# A nanobody against a PqqD family protein

The target is a PqqD family protein from Bacteroidota, and the sequence shown may be one domain of it.

Target sequence: MKLRKDLMLRNLGDEYVIIDPEQDMIDMSKVYTLNETAAFLWRELQGEEFSVATVTEVLLTYYNVDRAIAEADALRLVQDFERQGLLTE

Starting nanobody sequence: QVQLQESGGGLVQAGGSLRLSCAASGHTSSIGDMGWFRQAPGKEREFVGAINVIVGRTSYADSVKDRFTISRDNAKNTVYLEMNNLKPEDTAVYYCAAVRLLSLSISRPENVDYWGQGTQVTVSS

A model of the two together, with the target as the first chain:
């Protein structure tokens, strides 16, 4: 799977915001914001083919978490991204 | 698998100070951000501020900026809210909140993974 190439991650104030530049409407209720850890992950995955296992290994490489926690968080994040339409097929 | 317990609420006079604590227990290594929301009667739950427990970066709602400070003690898995120069409009139930390591922003209540039960703060004039 890949992140949608048309989406941009921007630091807007204290927020990490995913912006779809093709949208003409500004609707703050539809803005997706990431925590700092997920924003880091977004940058690491941009332009890359990845899987839940890929996300898991990024977490294990950069953070002091055990594998079981990393696997659960990676799966949830991928499911959230898919549900929100942030991934290509 | 994460429990949050608030403490430190109470009654305080306007201009006073109060410190809230939130202790996390359970699988605390799975937490990315911890923070605070508040809810006054008849209002929606609003974001107060948060800290990323990995890197220590803080953020605050504009209404409390420069009066409230969030800090952490990772050895105790505890986050603090120092509230200074309190005003009657700060009266609310204050809720501890946490999100998992990889999450949408904690600033939106619908993204919160774990909630505390809340602690009442009442600021009298």

The site spans strands carrying the target's E15, Y16 and T33, the loop residue N35, and helices carrying E36, T37, L59, D73 and R76. The nanobody approaches mainly through its CDR3 and CDR2 loops. Numbering runs sequentially along each chain and follows no antibody scheme.

Every structure and binding outcome here is a computational prediction, with nothing measured. Each candidate carries mutations in the nanobody and is compared with the working design, the best one so far.

## CDR3 and CDR2 across the strands and helices

What does S105N do in CDR3?

Result: The modelled interface deteriorates. Asparagine keeps serine's backbone pairing and packing with the target's T33 but loses its hydrogen bond to E15. The binder's S107 also lets go of E15, and its R57 stops resting on Y16. The longer side chain may disturb this polar patch.

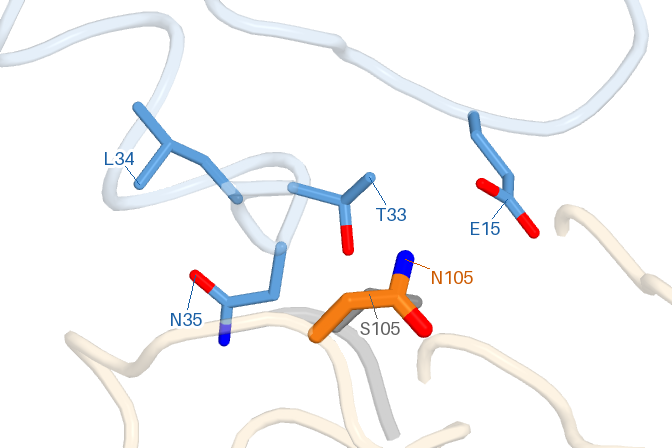
S105N near the target's E15, T33 and N35, with the old side chain gray, the new one orange and target residues blue. These views use one predicted model apiece and draw its polar contacts as dashes; only those that persist from model to model count as bonds in the text.

How does L101P fare, also in CDR3?

Result: The modelled interface deteriorates. Leucine lies against the target's T37 and V65 while its backbone hydrogen-bonds to N35, T37 and D73. Proline, which has no backbone NH, loses the D73 bond and the packing, and the binder's R100 loses its salt bridge to D73. A new backbone bond from the binder's Y60 to the target's D14 apparently cannot compensate.

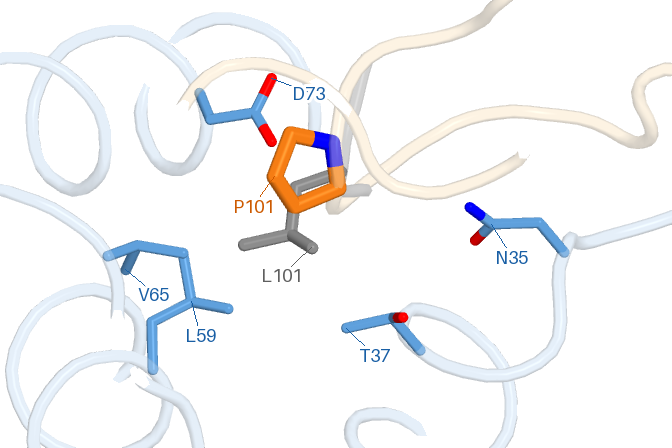
L101P beside the target's T37, V65 and D73.

What follows from N52T+L102F, in CDR2 and CDR3?

Result: The modelled interface deteriorates, and no reliable pose emerges. The binder's N52 only grazes the target's E36 and T37, whereas L102 fills a largely hydrophobic pocket formed by T37, A38, L41, L59 and L77. Phenylalanine may be too bulky there, though the mutations are not tested separately.

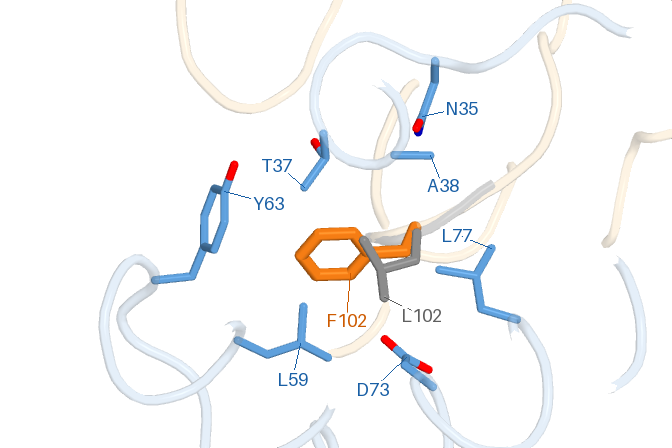
L102F among the target's T37, A38, L59 and L77.

What does R57Y change in CDR2?

Result: The modelled interface deteriorates. Arginine hydrogen-bonds to the target's Y16 and lies against Y16 and E36. Tyrosine keeps only the E36 packing, and it removes a positive charge that probably suits this acidic neighbourhood.

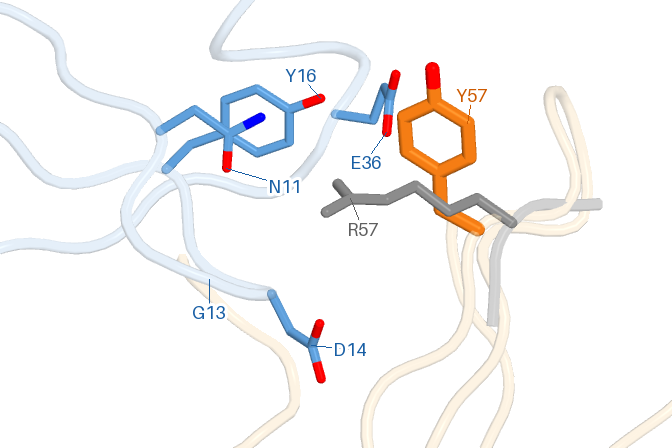
R57Y near the target's D14, Y16 and E36.

How does I54P+L101G compare, in CDR2 and CDR3?

Result: The modelled interface deteriorates sharply, leaving no trustworthy pose. The binder gives up isoleucine, which leans on the target's Y63, and leucine, which covers T37 and V65. Proline restricts a backbone and glycine loosens it, so loop shape may suffer along with packing, and either mutation could be responsible.

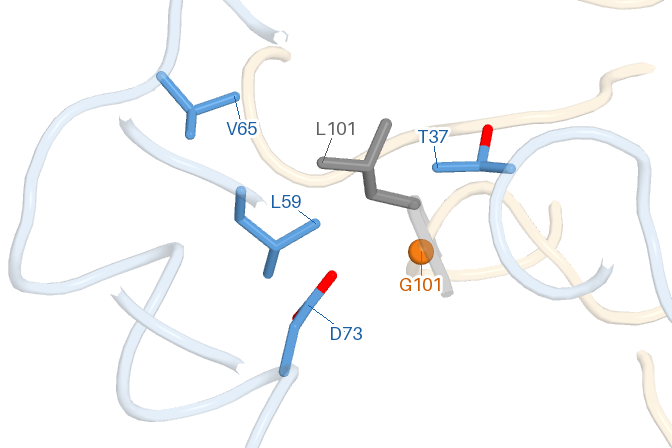
L101G, with the variant laid onto the earlier design's pose, near the target's T37, V65 and D73.

## The flanking strands and the helix bearing D73

What happens with R108Y in CDR3?

Result: The modelled interface holds about level. Arginine's hydrogen bond to the backbone of the target's M28 gives way to tyrosine lying against V31 and T33. The exchange appears even, and the working design stays as it is.

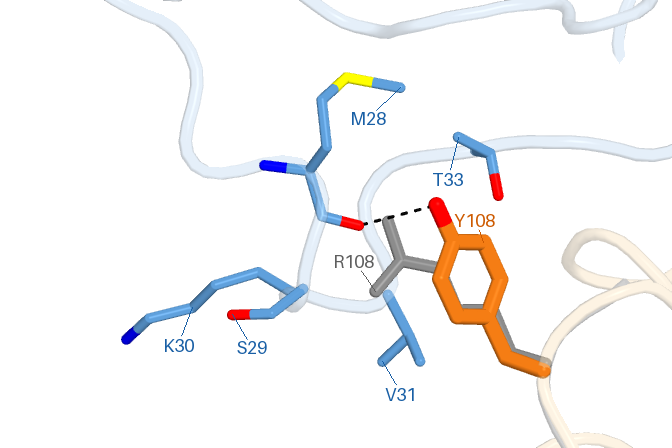
R108Y near the target's M28, V31 and T33.

What does the combination R57Y+L101V do?

Result: The modelled interface is essentially unchanged, and the pair is not kept. Tyrosine again loses the target's Y16. Valine keeps backbone bonds to N35 and T37, drops the one to D73, and trades V65 packing for L59. The binder's Y60 and K65 gain a backbone bond and a salt bridge, respectively, to the target's D14, while S105 loses its bond to E15. Since R57Y alone is unfavorable, L101V seems to offset it here.

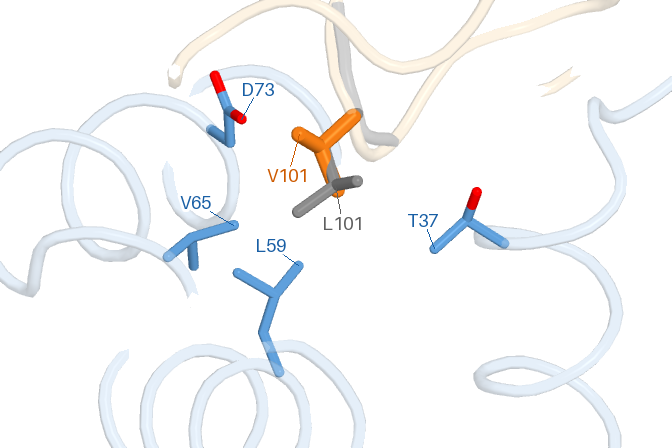
L101V among the target's T37, L59, V65 and D73.

And what of I54F+L101K?

Result: The modelled interface deteriorates greatly, with no dependable pose. An aromatic ring replaces the isoleucine beside the target's Y63, and a charged lysine replaces the leucine on T37 and V65. Crowding or a buried charge could explain the loss, but this pair cannot tell them apart.

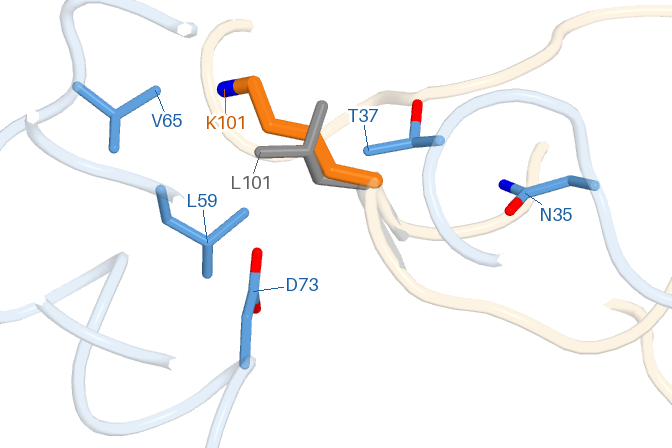
L101K near the target's T37, L59, V65 and D73.

What does reversing a CDR3 charge with R100D do?

Result: The modelled interface deteriorates and the pose becomes uncertain. Arginine bonds through its backbone to the target's N35, forms a salt bridge with D73 and rests against R76 despite their like charges. Aspartate might seem suited to R76, but it is short and would probably repel D73.

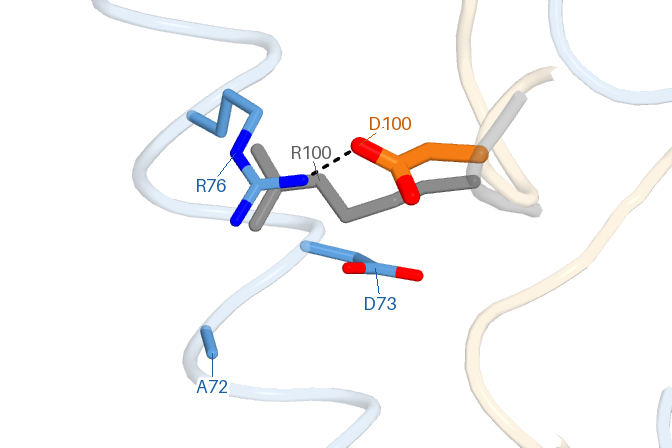
R100D beside the target's A72, D73 and R76.

How does L101H fare?

Result: The modelled interface deteriorates. Histidine keeps backbone bonds to the target's N35 and T37, hydrogen-bonds to D73 and lies against L59, V65 and D73. It gives up leucine's T37 packing and backbone bond to D73. A polar ring may suit this partly hydrophobic surface less well than an aliphatic group.

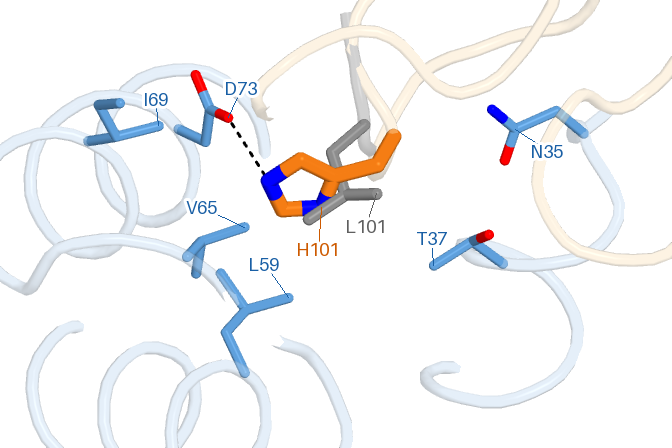
L101H among the target's T37, L59, V65 and D73.

What comes of R100K+N111Q, both in CDR3?

Result: The modelled interface deteriorates, and no convincing pose is found. The binder's N111 only brushes the target's R76, while R100 holds the salt bridge to D73. Lysine keeps the charge without arginine's broad, flat guanidinium group, so shape may matter too, although N111Q could contribute.

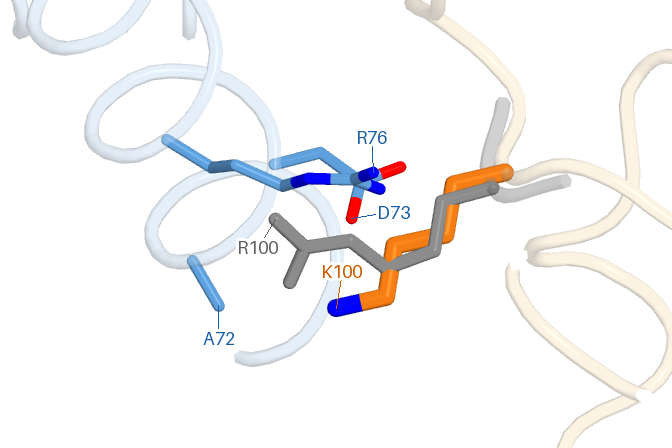
R100K beside the target's A72, D73 and R76.

How does CDR2 respond to N52S+R57I?

Result: The modelled interface deteriorates. Serine, like the asparagine before it, scarcely reaches the target's E36. Isoleucine loses arginine's contacts with Y16 and hardly meets E36 either. This resembles the loss with R57Y, though N52S may share the responsibility.

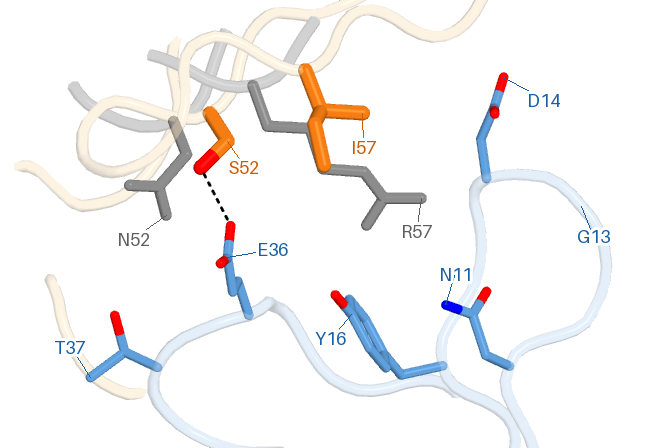
R57I and N52S near the target's Y16, E36 and T37.

## CDR3 around the target's L34 and T37

What does L104A do in CDR3?

Result: The modelled interface improves, and this candidate becomes the working design. Leucine and alanine alike only skim the target's T33, L34 and N35, so local contacts do not explain the gain. The loop may settle differently: the binder's S105 now lies against E15 and alters its backbone bonding to T33, and R108 forms a salt bridge with E15. The binder's R57 loses its Y16 packing.

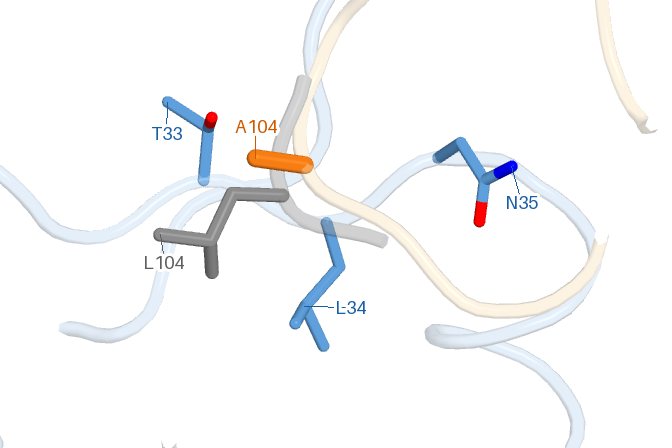
L104A beside the target's T33, L34 and N35.

What happens when L102V is added?

Result: The modelled interface improves greatly, and the mutation is carried forward. Valine keeps leucine's contacts with the target's T37, A38, L41, L59 and L77, while adding packing on D73 and backbone hydrogen bonds to D73 and R76. The shorter side chain probably lets the loop sit closer to the helix. The binder's N52 and V55 also settle against E36 and R57 against Y16, though S105 loses its E15 packing.

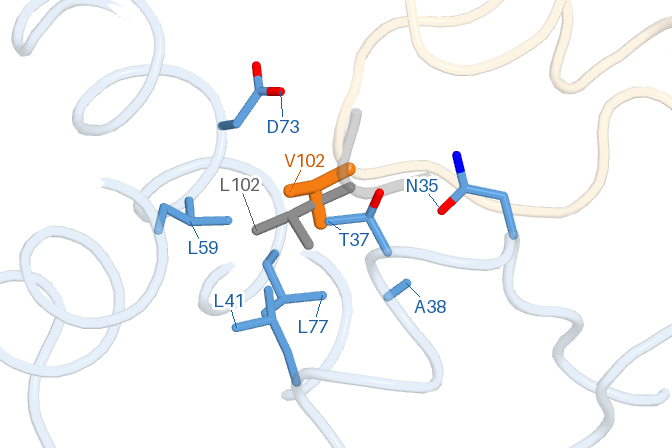
L102V among the target's T37, A38, L41, L59, D73 and L77.

How does V99S+L101V fare in this CDR3?

Result: The modelled interface deteriorates severely. The binder's V99 only grazes the target's N35, and serine makes no lasting contact. Valine at 101 keeps the backbone bonds but loses the target's Y63, which leucine now reaches. The binder's R100 packing and V102 backbone bond with R76 disappear, while Y60 gains a backbone bond to D14. V99 may support the loop's shape, but L101V could also behave differently in this background.

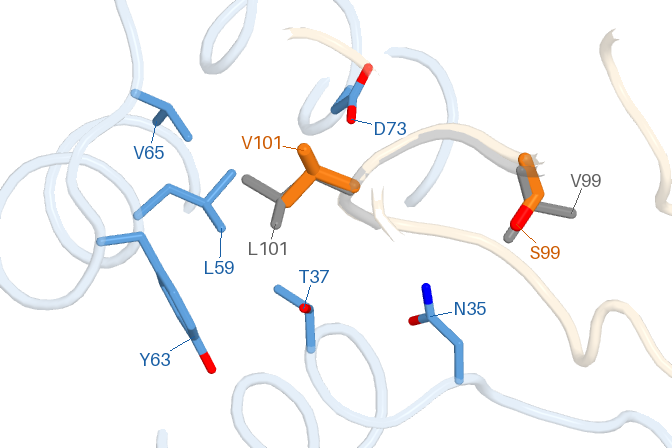
L101V and V99S near the target's N35, T37, Y63 and V65.

What does A104D do?

Result: The modelled interface deteriorates. Where alanine makes little contact, aspartate touches and hydrogen-bonds to the target's Y32, but it also brings a negative charge close to D80. The binder's V102 loses its backbone bond to R76. Repulsion plausibly outweighs the new contact.

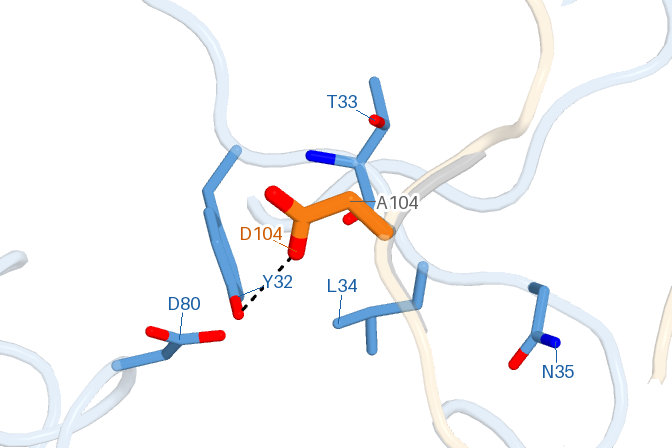
A104D near the target's Y32, L34 and D80.

What follows from V55N+A104W, in CDR2 and CDR3?

Result: The modelled interface improves, and both mutations enter the working design. Tryptophan reaches a surface that alanine and leucine leave unused, lying against the target's Y32, L34, D80, F81 and Q84 and hydrogen-bonding to D80. The binder's N55 and N52 now hydrogen-bond to E36 instead of merely resting on it. Its S105 regains backbone pairing with T33, while R57 loses its Y16 packing. Both mutations look chemically suitable, and neither can be credited alone.

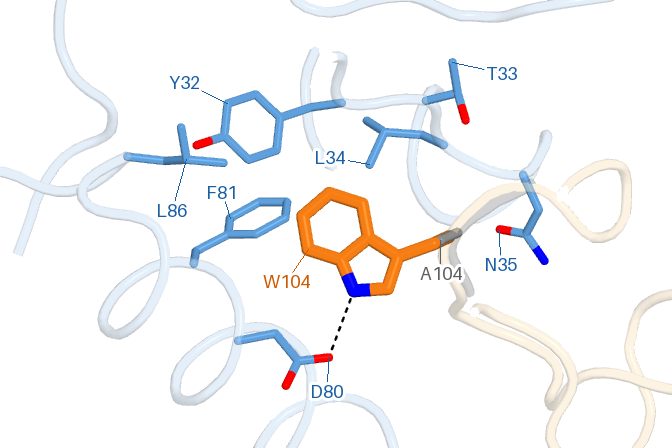
A104W among the target's Y32, L34, D80 and F81.

## The charged rim at R76 and E15

What does D113Q change in CDR3?

Result: The modelled interface stays much the same, so aspartate remains. Its salt bridge with the target's R76 dwindles to a glancing touch from glutamine, and the binder's V102 loses its backbone bond to R76. These contacts seem dispensable here, perhaps because water competes for them.

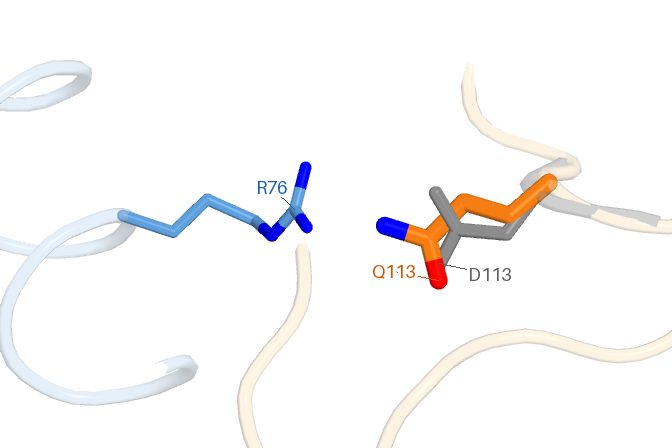
D113Q beside the target's R76.

How does S107V compare, also in CDR3?

Result: The modelled interface shows no real change, and serine is retained. Valine cannot make serine's hydrogen bond to the target's E15. Meanwhile the binder's R57 bonds to the D14 backbone and returns to Y16, which may balance the loss.

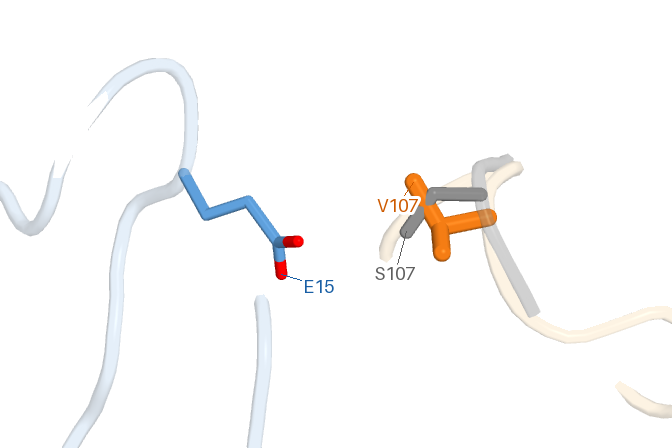
S107V beside the target's E15.

## The whole interface

The best design carries V55N+L102V+L104W relative to the start, with position 104 passing through alanine. Its modelled interface is greatly improved and is predicted with confidence.

Final nanobody sequence: QVQLQESGGGLVQAGGSLRLSCAASGHTSSIGDMGWFRQAPGKEREFVGAINVINGRTSYADSVKDRFTISRDNAKNTVYLEMNNLKPEDTAVYYCAAVRLVSWSISRPENVDYWGQGTQVTVSS

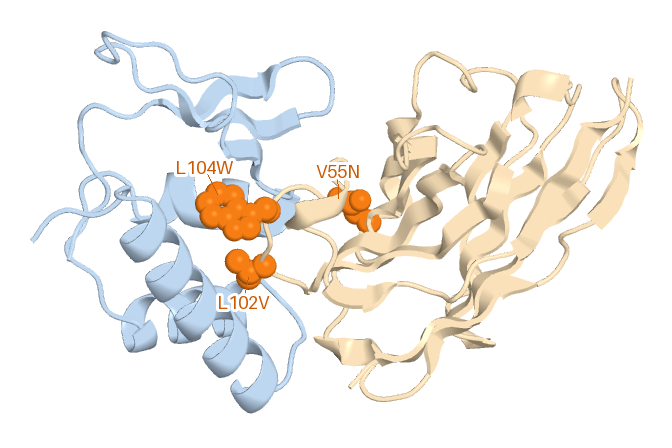
The final complex, with the target pale blue, the binder pale orange and side chains that differ from the start as orange spheres.

The predictions favor a CDR3 whose backbone, from 100 to 105, hydrogen-bonds along the target's T33, N35 and T37 and across to D73. They favor arginine at binder position 100 facing D73, an aliphatic residue such as leucine at 101, and compact valine at 102 in the pocket lined by A38, L41, L59 and L77. At 104, tryptophan suits the surface around Y32, D80 and F81, though it is tested only with V55N. Serine at 105 suits E15.

In CDR2, the favored design places isoleucine at 54 against the target's Y63 and surrounds E36 with hydrogen-bond donors: asparagine at 52 and 55, and arginine at 57, now in a salt bridge. Binder positions 107, 108 and 113 each tolerate the substitution tried.

The predictions argue against aspartate at 100 or 104, proline or histidine at 101, asparagine at 105, and tyrosine at 57 on its own. Lysine at 100, glycine or lysine at 101, phenylalanine at 102, serine at 99, and proline or phenylalanine at 54 are also suspect, though each appears only alongside another mutation.